# Side-chain requirements of a minibinder against a DUF985 protein

A lone tryptophan, set in a strand just beyond a pair of glycines, marked the site examined on this DUF985 domain-containing protein. The rest of the site mixed prolines and phenylalanines with charged side chains, spread over strands and loops.

The target sequence was: MGERPELAAVLDMQPHPEGGWYRETWRSPVEFTPSGYGDTRAAATSIHFLLLPGERSAPHTVRSDELWFWHRGGPLLLNIDGEEIVLGPDVEHGQLLQAVVPGGVSQAARPAGDEYVLVSCIVSPGFDFADFRLD

The starting design, a 71-residue minibinder, was: RRRRRVPTREELRKYKEFLKERLRDLTRRYGLSKEQKEAFLEPANKYFAKTLRENGEDGSDEEFVLNAEDV

Structure prediction before any mutation:
């Protein structure tokens, strides 16, 4: 077997436990203790996230809101609490460039076709695995 | 504000086994180095430790510490 998939290596990404490949691009130096969290969080965090054909982001929830921003590749199917939306470039035919998954709502994702998908995901209050639950 | 239920120990075991299987598959397909496996496991081990402490248990319980050499 070879090294990481070429695109993941070029973008210096690591495999994500939930599926796909990621790299944290920013973590806010502003910190606070959000109501109900019981612990400190960054104000926000961002990652680049890559799904190759056949890969999935497994169904999961995060306590905080999560924004998905489509960047390149093929369309992405984003499932939000059982409803599927399409992120992608074809805004004139109903694809979206971004979407919000409200905190506590189940989400899952996969490429719509046989192309990779590259997005950013922003979590606010910032991501911590303490806020994560696999479904 | 949304209230999140703390996973049971059995739910954590299921998630642990899922992660081990995923890491084995990734290693088989892509030849991950020890360092890459450690990077995969670090957030998972933090999640386990924190969740155990939320349950009033020992956050350093070895059952929930995944090592790259064991996968």
């Amino acid at each position: 077997m070879g090294e990481r998939p070429e695109l993941a290596a070029v973008l210096d990404m690591q495999p994500h436990p939930e599926g796909g490949w990621y790299r944290e691009t920013w973590r806010s130096p502003v910190e606070f203790t959000p109501s109900g969290y019981g612990d400190t969080r960054a104000a926000a965090t961002s990652i680049h996230f890559l799904l190759l054909p056949g890969e999935r982001s497994a169904p999961h929830t995060v306590r905080s809101d999560e924004l998905w921003f489509w960047h390149r590749g093929g369309p992405l199917l984003l499932n939000i609490d059982g409803e599927e939306i399409v992120l992608g470039p074809d805004v004139e035919h109903g694809q979206l460039l971004q979407a919000v998954v409200p905190g506590g709502v189940s989400q899952a994702a996969r490429p719509a076709g046989d192309e990779y998908v590259l997005v950013s995901c922003i979590v606010s209050p910032g991501f911590d695995f303490a806020d994560f639950r696999l479904d | 504000r949304r209230r999140r239920r703390v996973p049971t120990r059995e739910e954590l075991r299921k998630y642990k086994e899922f992660l081990k299987e995923r890491l084995r598959d990734l290693t088989r397909r892509y030849g991950l180095s020890k360092e890459q496996k450690e990077a995969f496991l670090e957030p998972a081990n933090k999640y386990f430790a924190k969740t155990l402490r939320e349950n009033g248990e020992d956050g350093s319980d070895e059952e929930f510490v995944l090592n790259a050499e064991d996968v």

All structures and outcomes reported here were computed, and remain plausible predictions that no experiment has checked. Each mutant was made from, and compared with, the best design up to that point, called the reference. Residues belong to the binder unless assigned to the target.

## The N-terminal loop and the helices

The starting design, which the model could not place reliably on the target, served as the first reference. What R1K with R29Y produced was weaker predicted binding. The first change kept the charge at the tip of the N-terminal loop, and the second made a helix 1 position aromatic. Neither design had a dependable pose, so contacts could not explain the loss.

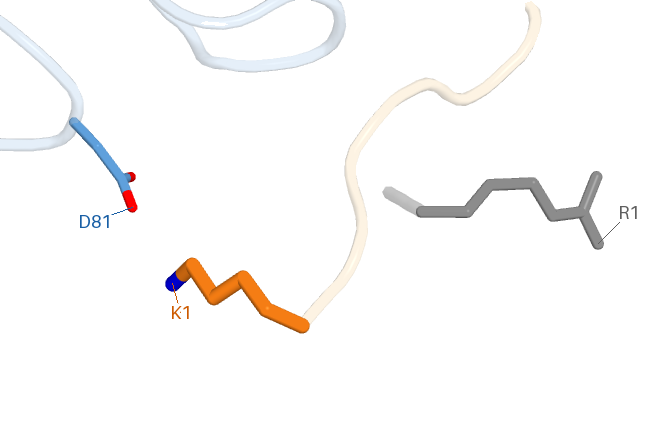
R1K near target D81, with the old binder laid onto the new pose; old side chains are gray, new ones orange and target residues blue. Here and below, any dashes link polar atoms that lie close in one sampled model; the text goes by what most predictions agree on, which may be fewer bonds.

Against the reference, the mutant carrying R2V, R22N, A39P and Y47V lost on predicted affinity. Its placement was also uncertain. Proline may have disturbed helix 2, but its effect could not be separated from the removal of two arginines and a tyrosine.

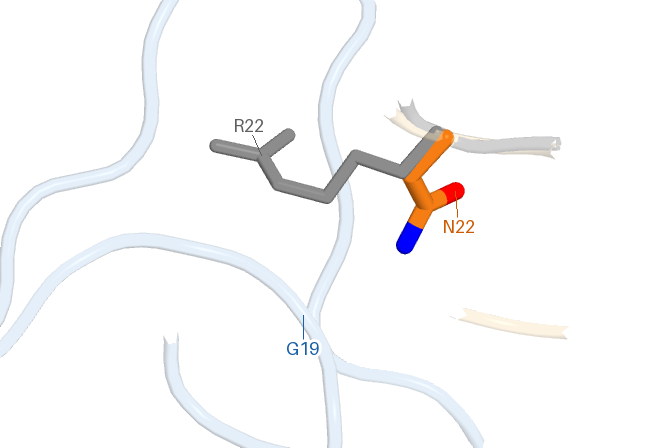
R22N near target G19, with the old binder overlaid on the new pose.

For modelled binding, R22M alone was harmful. Methionine kept a long, flexible side chain in helix 1 but gave up arginine's charge and hydrogen-bond donors. These may have mattered, although no trustworthy pose showed a partner.

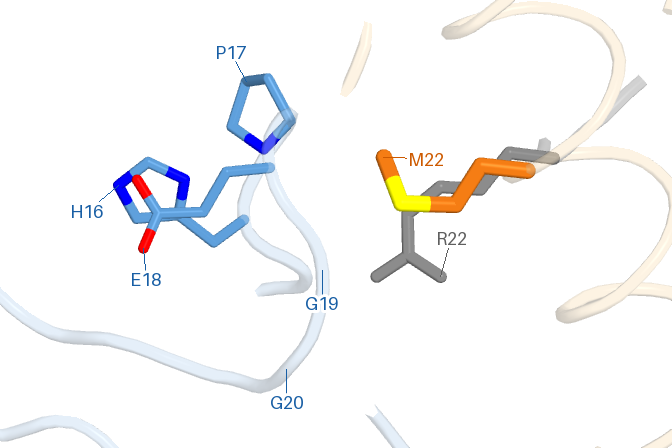
R22M beside target H16, P17, E18, G19 and G20.

For R22I with K50V, the model expected binding to fall. Each helix exchanged a basic residue for a β-branched one, a shape that helices generally accommodate less well. The interface remained undefined.

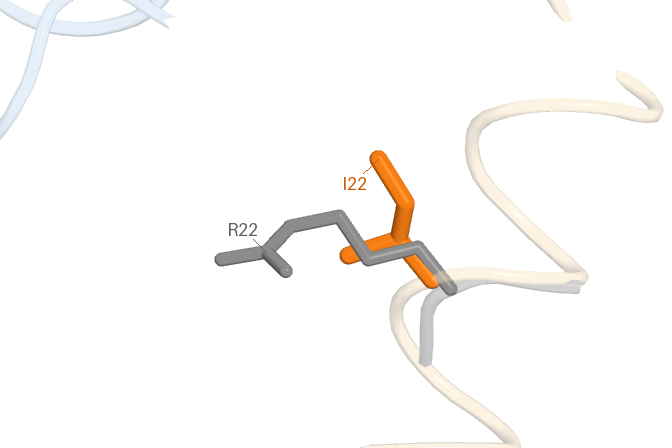
R22I, with the old binder overlaid on the new pose and no target residue near enough to draw.

R29V produced weaker predicted binding. With no settled pose, the cost could have reflected either the lost charge or valine's poorer fit to helix 1.

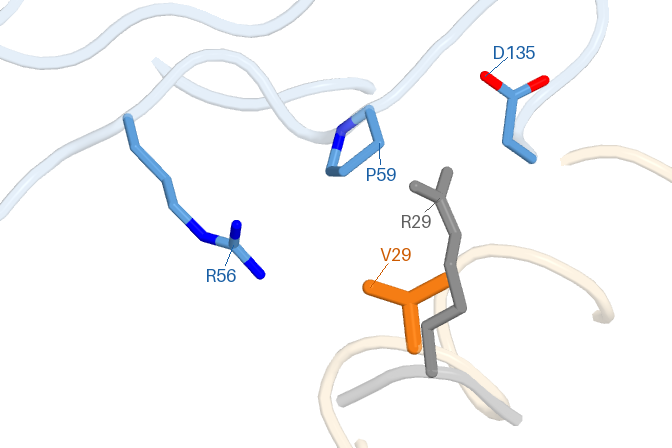
R29V near target R56, P59 and D135, with the old binder overlaid on the new pose.

The mutant pairing F18W with R22H lost to the reference on computed affinity. It enlarged one helix 1 side chain and shortened another, without yielding a credible pose. Every mutant lacking R22 had now fared worse, suggesting that arginine was useful there, although only R22M isolated the position.

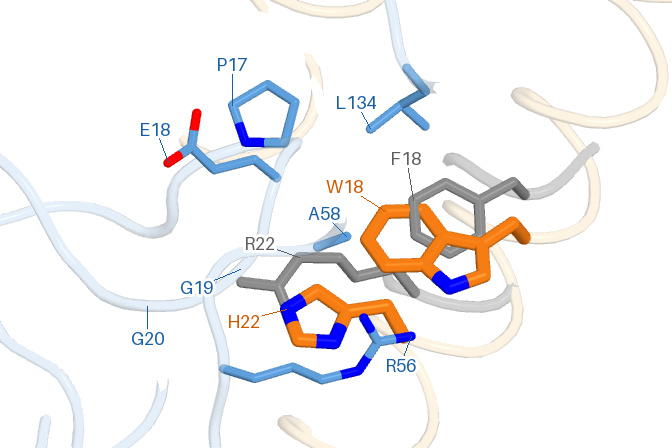
F18W and R22H among target P17, E18, G19, A58 and L134.

For predicted binding, Y15K with L26F was essentially inconsequential. Helix 1 lost an aromatic ring at one position and gained one at another. Placement stayed doubtful, and the changes could have been individually neutral or mutually cancelling.

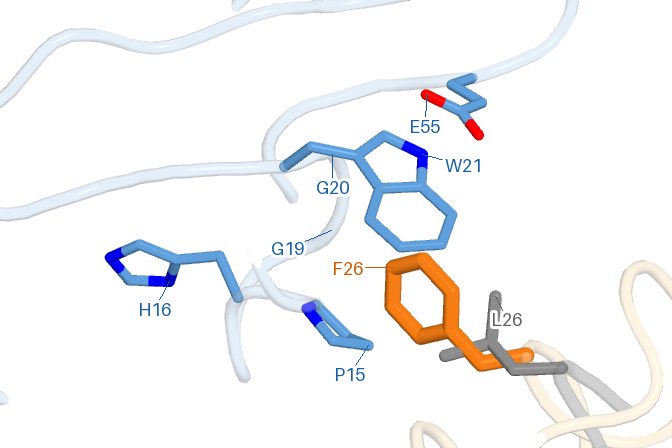
L26F near target P15, H16, W21 and E55.

For K50V alone, the model expected binding to hold, again without a firm pose. This pointed to R22I as the likelier liability when the two changes had been combined.

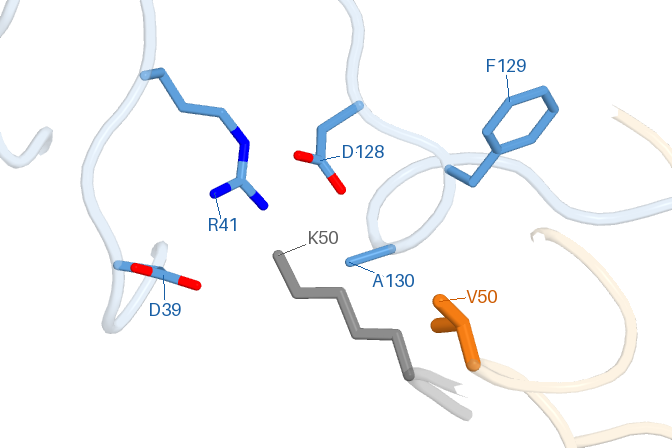
K50V near target D39, R41, D128, F129 and A130.

R4Q left predicted binding about where it had been. A neutral amide served this loop position as well as arginine did, and neither gave the binder a defined position.

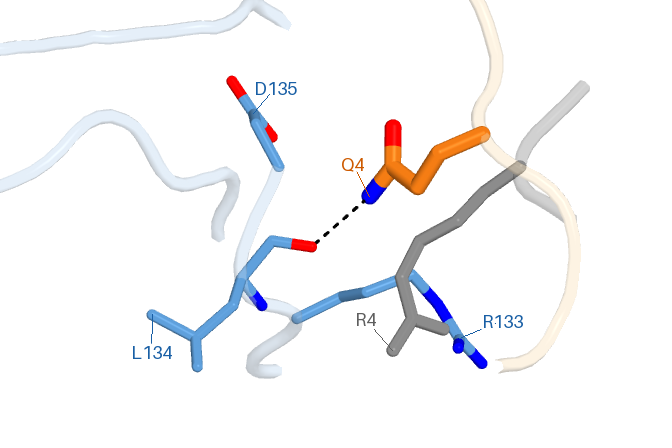
R4Q near target R133, L134 and D135, with the old binder overlaid on the new pose.

Against the reference, the combination of R4I, L19N, Y30N and G31W lost on modelled affinity. Helix 1 surrendered hydrophobic surface, and the following loop lost a flexible glycine. No reliable contacts were available to apportion the effect.

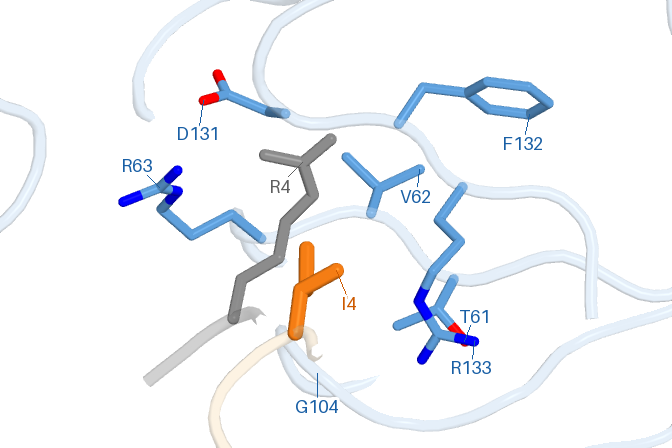
R4I near target T61, V62, R63, D131, F132 and R133.

R4Y with R29L was harmful to predicted binding, and the pose remained unresolved. Other mutants replacing R29 had also declined, so the result could not be blamed specifically on the loop tyrosine. The starting design was still the reference.

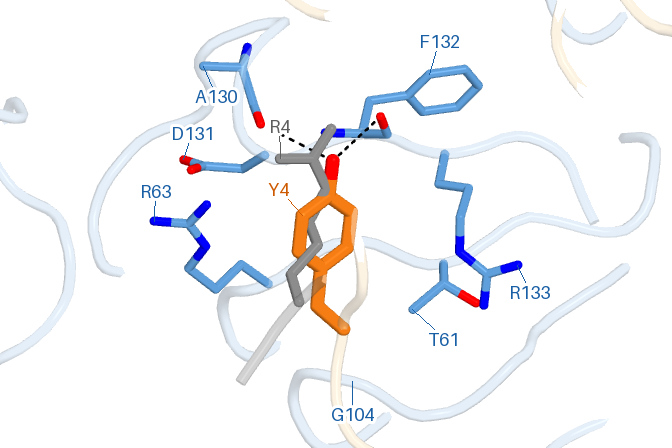
R4Y near target T61, R63, D131, F132 and R133.

For R4W, the model expected binding to rise sharply. Where the arginine design had no assignable contacts, W4 lay against target T61, V62, R63, D131, F132 and R133. A broad, rigid indole can cover nonpolar atoms and also sit favorably beside arginines. It probably anchored the binder by bridging these two stretches of target chain, which neither arginine nor glutamine had reliably done. Isoleucine and tyrosine had not established a pose either, although both came with other changes. R4W became the reference.

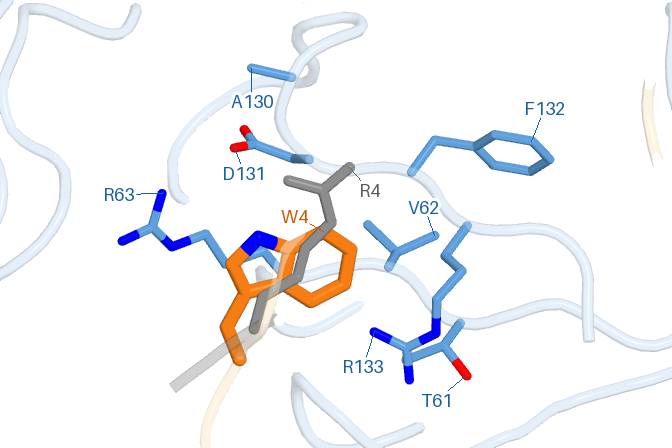
R4W among target T61, V62, R63, D131, F132 and R133.

## The helical faces

What E11Y, Y15D, Q36F and F40Y together produced was far weaker predicted binding. In the reference, E11 had grazed target R133, while Y15 rested on target F132 and L134. In helix 2, Q36 had touched target M1 and hydrogen-bonded to the backbone of target G2, and F40 had covered target P15 and P17. The mutant could no longer be placed with confidence. Putting aspartate against hydrophobic side chains was a plausible cause, but Y15D was not isolated.

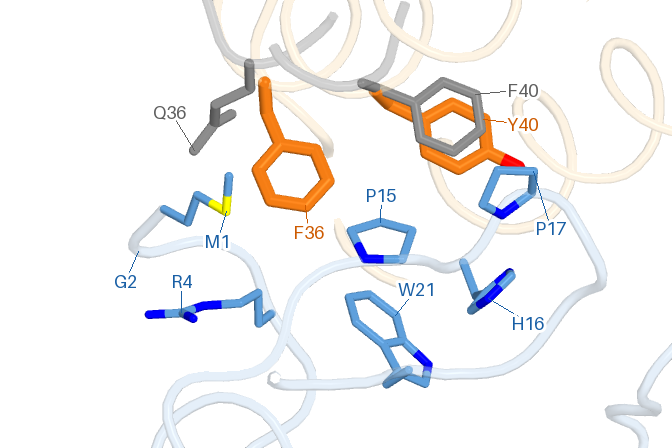
Q36F and F40Y near target M1, G2, R4, P15, P17 and W21.

Against the reference, the mutant with Y47K and G59P won on predicted affinity. Y47, in helix 2, had lain against target F129 and F132 and hydrogen-bonded to the latter's backbone. K47 kept that packing and bonded to the backbones of both, as suits a flexible hydrocarbon chain ending in an amine. Elsewhere, R22 gained a hydrogen bond to the backbone of target P17, and Q36 lost its bond to target G2. Loop position 59 made no lasting contact in either form, yet proline could have helped by stiffening the chain. Both changes were carried forward.

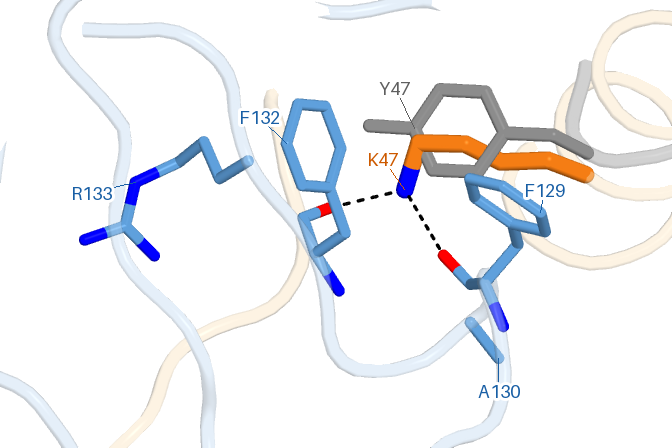
Y47K beside target F129, A130, F132 and R133.

For modelled binding, F18Y with R28E was harmful. Y18 retained the helix 1 contacts with target E18, A58 and L134, adding a hydrogen bond to the backbone of target E18. R2 also met target V105, and Y30 met target E3, so the contacts did not explain the decline. Partly burying a hydroxyl may have been costly, or the charge reversal at position 28 may have acted indirectly, since neither residue there engaged the target steadily. Neither change was kept.

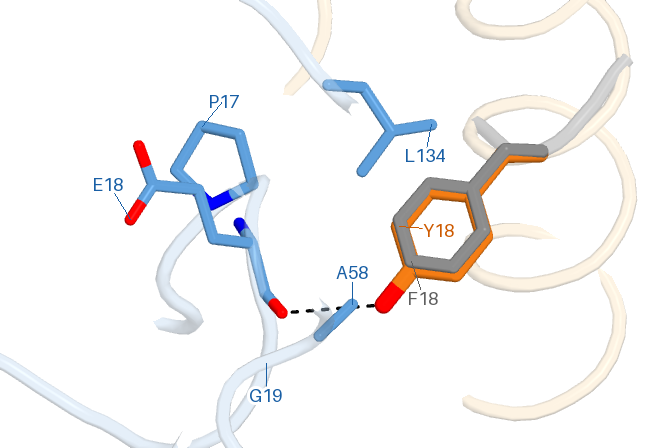
F18Y among target P17, E18, G19, A58 and L134.

For K34E, Q36L, P43V and N55L, all in helix 2, the model expected binding to rise. Q36 had touched target M1 and bonded to its backbone, whereas L36 leaned on target R4 and Q14, whose methylene groups can accommodate leucine. V43 kept proline's contact with target F129 and restored a backbone amide hydrogen, possibly steadying the helix. Positions 34 and 55 had no persistent contacts before or after.

New packing also appeared between L26 and target W21, S33 and target G2, and K50 and target D128. Meanwhile, K47 lost its hydrogen bonds to the target backbone, and K50 lost a salt bridge to target D39. Better packing apparently outweighed these polar losses, though no single change could be credited. All four entered the reference.

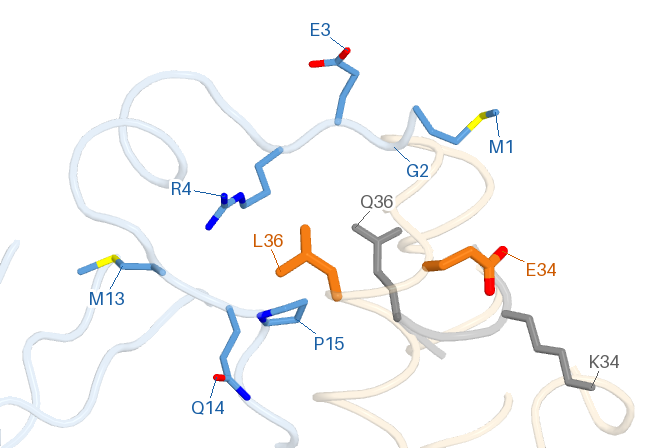
Q36L and K34E near target M1, G2, R4, Q14 and P15.

## The N-terminal loop and the middle of helix 2

R3E with K46E left predicted binding essentially unaltered. R3 had only brushed target G104, and E3 made no sustained contact. E46 lay against target F129 as lysine had, suggesting that this contact depended on the side chain's stem more than its charge. R2 gained a main-chain hydrogen bond with the backbone of target G103, while S33 parted from target G2. The reference was retained.

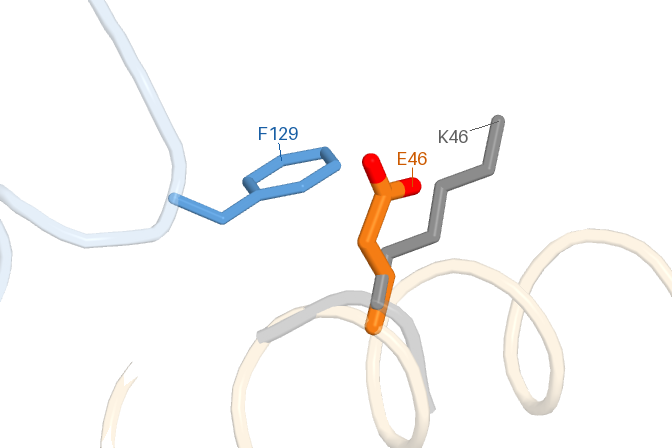
K46E beside target F129.

Against the reference, W4E lost heavily on predicted affinity. The indole had spanned target T61 to R63 and D131 to R133, and without it the whole binder lacked a dependable pose. Glutamate might have paired with the target's arginines, but complementary charge apparently could not replace a large aromatic surface.

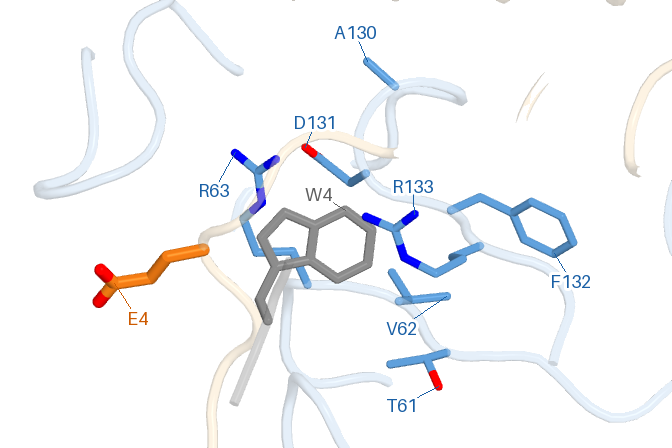
W4E among target T61, V62, R63, D131, F132 and R133.

## The assembled interface

The best design carried R4W, K34E, Q36L, P43V, Y47K, N55L and G59P. It had a confidently modelled interface and was predicted to bind far better than the start.

Its sequence was: RRRWRVPTREELRKYKEFLKERLRDLTRRYGLSEELKEAFLEVANKKFAKTLRELGEDPSDEEFVLNAEDV

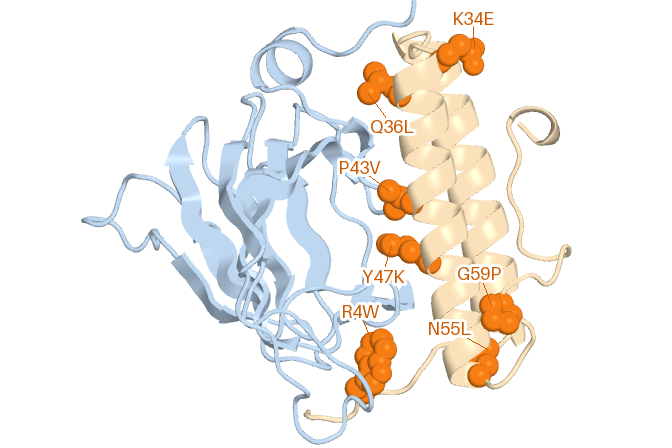
The final complex, with the target pale blue, the binder pale orange and side chains that differ from the start shown as orange spheres.

Above all, the predictions favored tryptophan at binder position 4, between the target segments around V62 and F132. Single changes supported this in both directions. Nearby, R5 and P7 lay against target R133.

Along helix 1, the favored design presented aromatic and aliphatic side chains: Y15 and F18 towards target L134, L19 towards target P17, and L26 and Y30 towards target W21. Among them, R22 hydrogen-bonded to the backbone of target H16, P17 and G20, a role consistent with the poor showing of its replacements.

On helix 2, the preferred arrangement placed leucine at 36 against target R4 and Q14, and phenylalanine at 40 against target P15 and P17. V43, K46, K47 and K50 gathered around target F129, with salt bridges from K50 to target D128 and from E54 to target R63. These assignments were less certain, resting mostly on grouped changes or contacts alone.

The predictions tolerated joint charge reversal at positions 3 and 46. They disfavored replacing W4 or, in the starting design, R22 or R29, and cautioned more tentatively against adding polar groups to the packing positions 15, 18 and 40.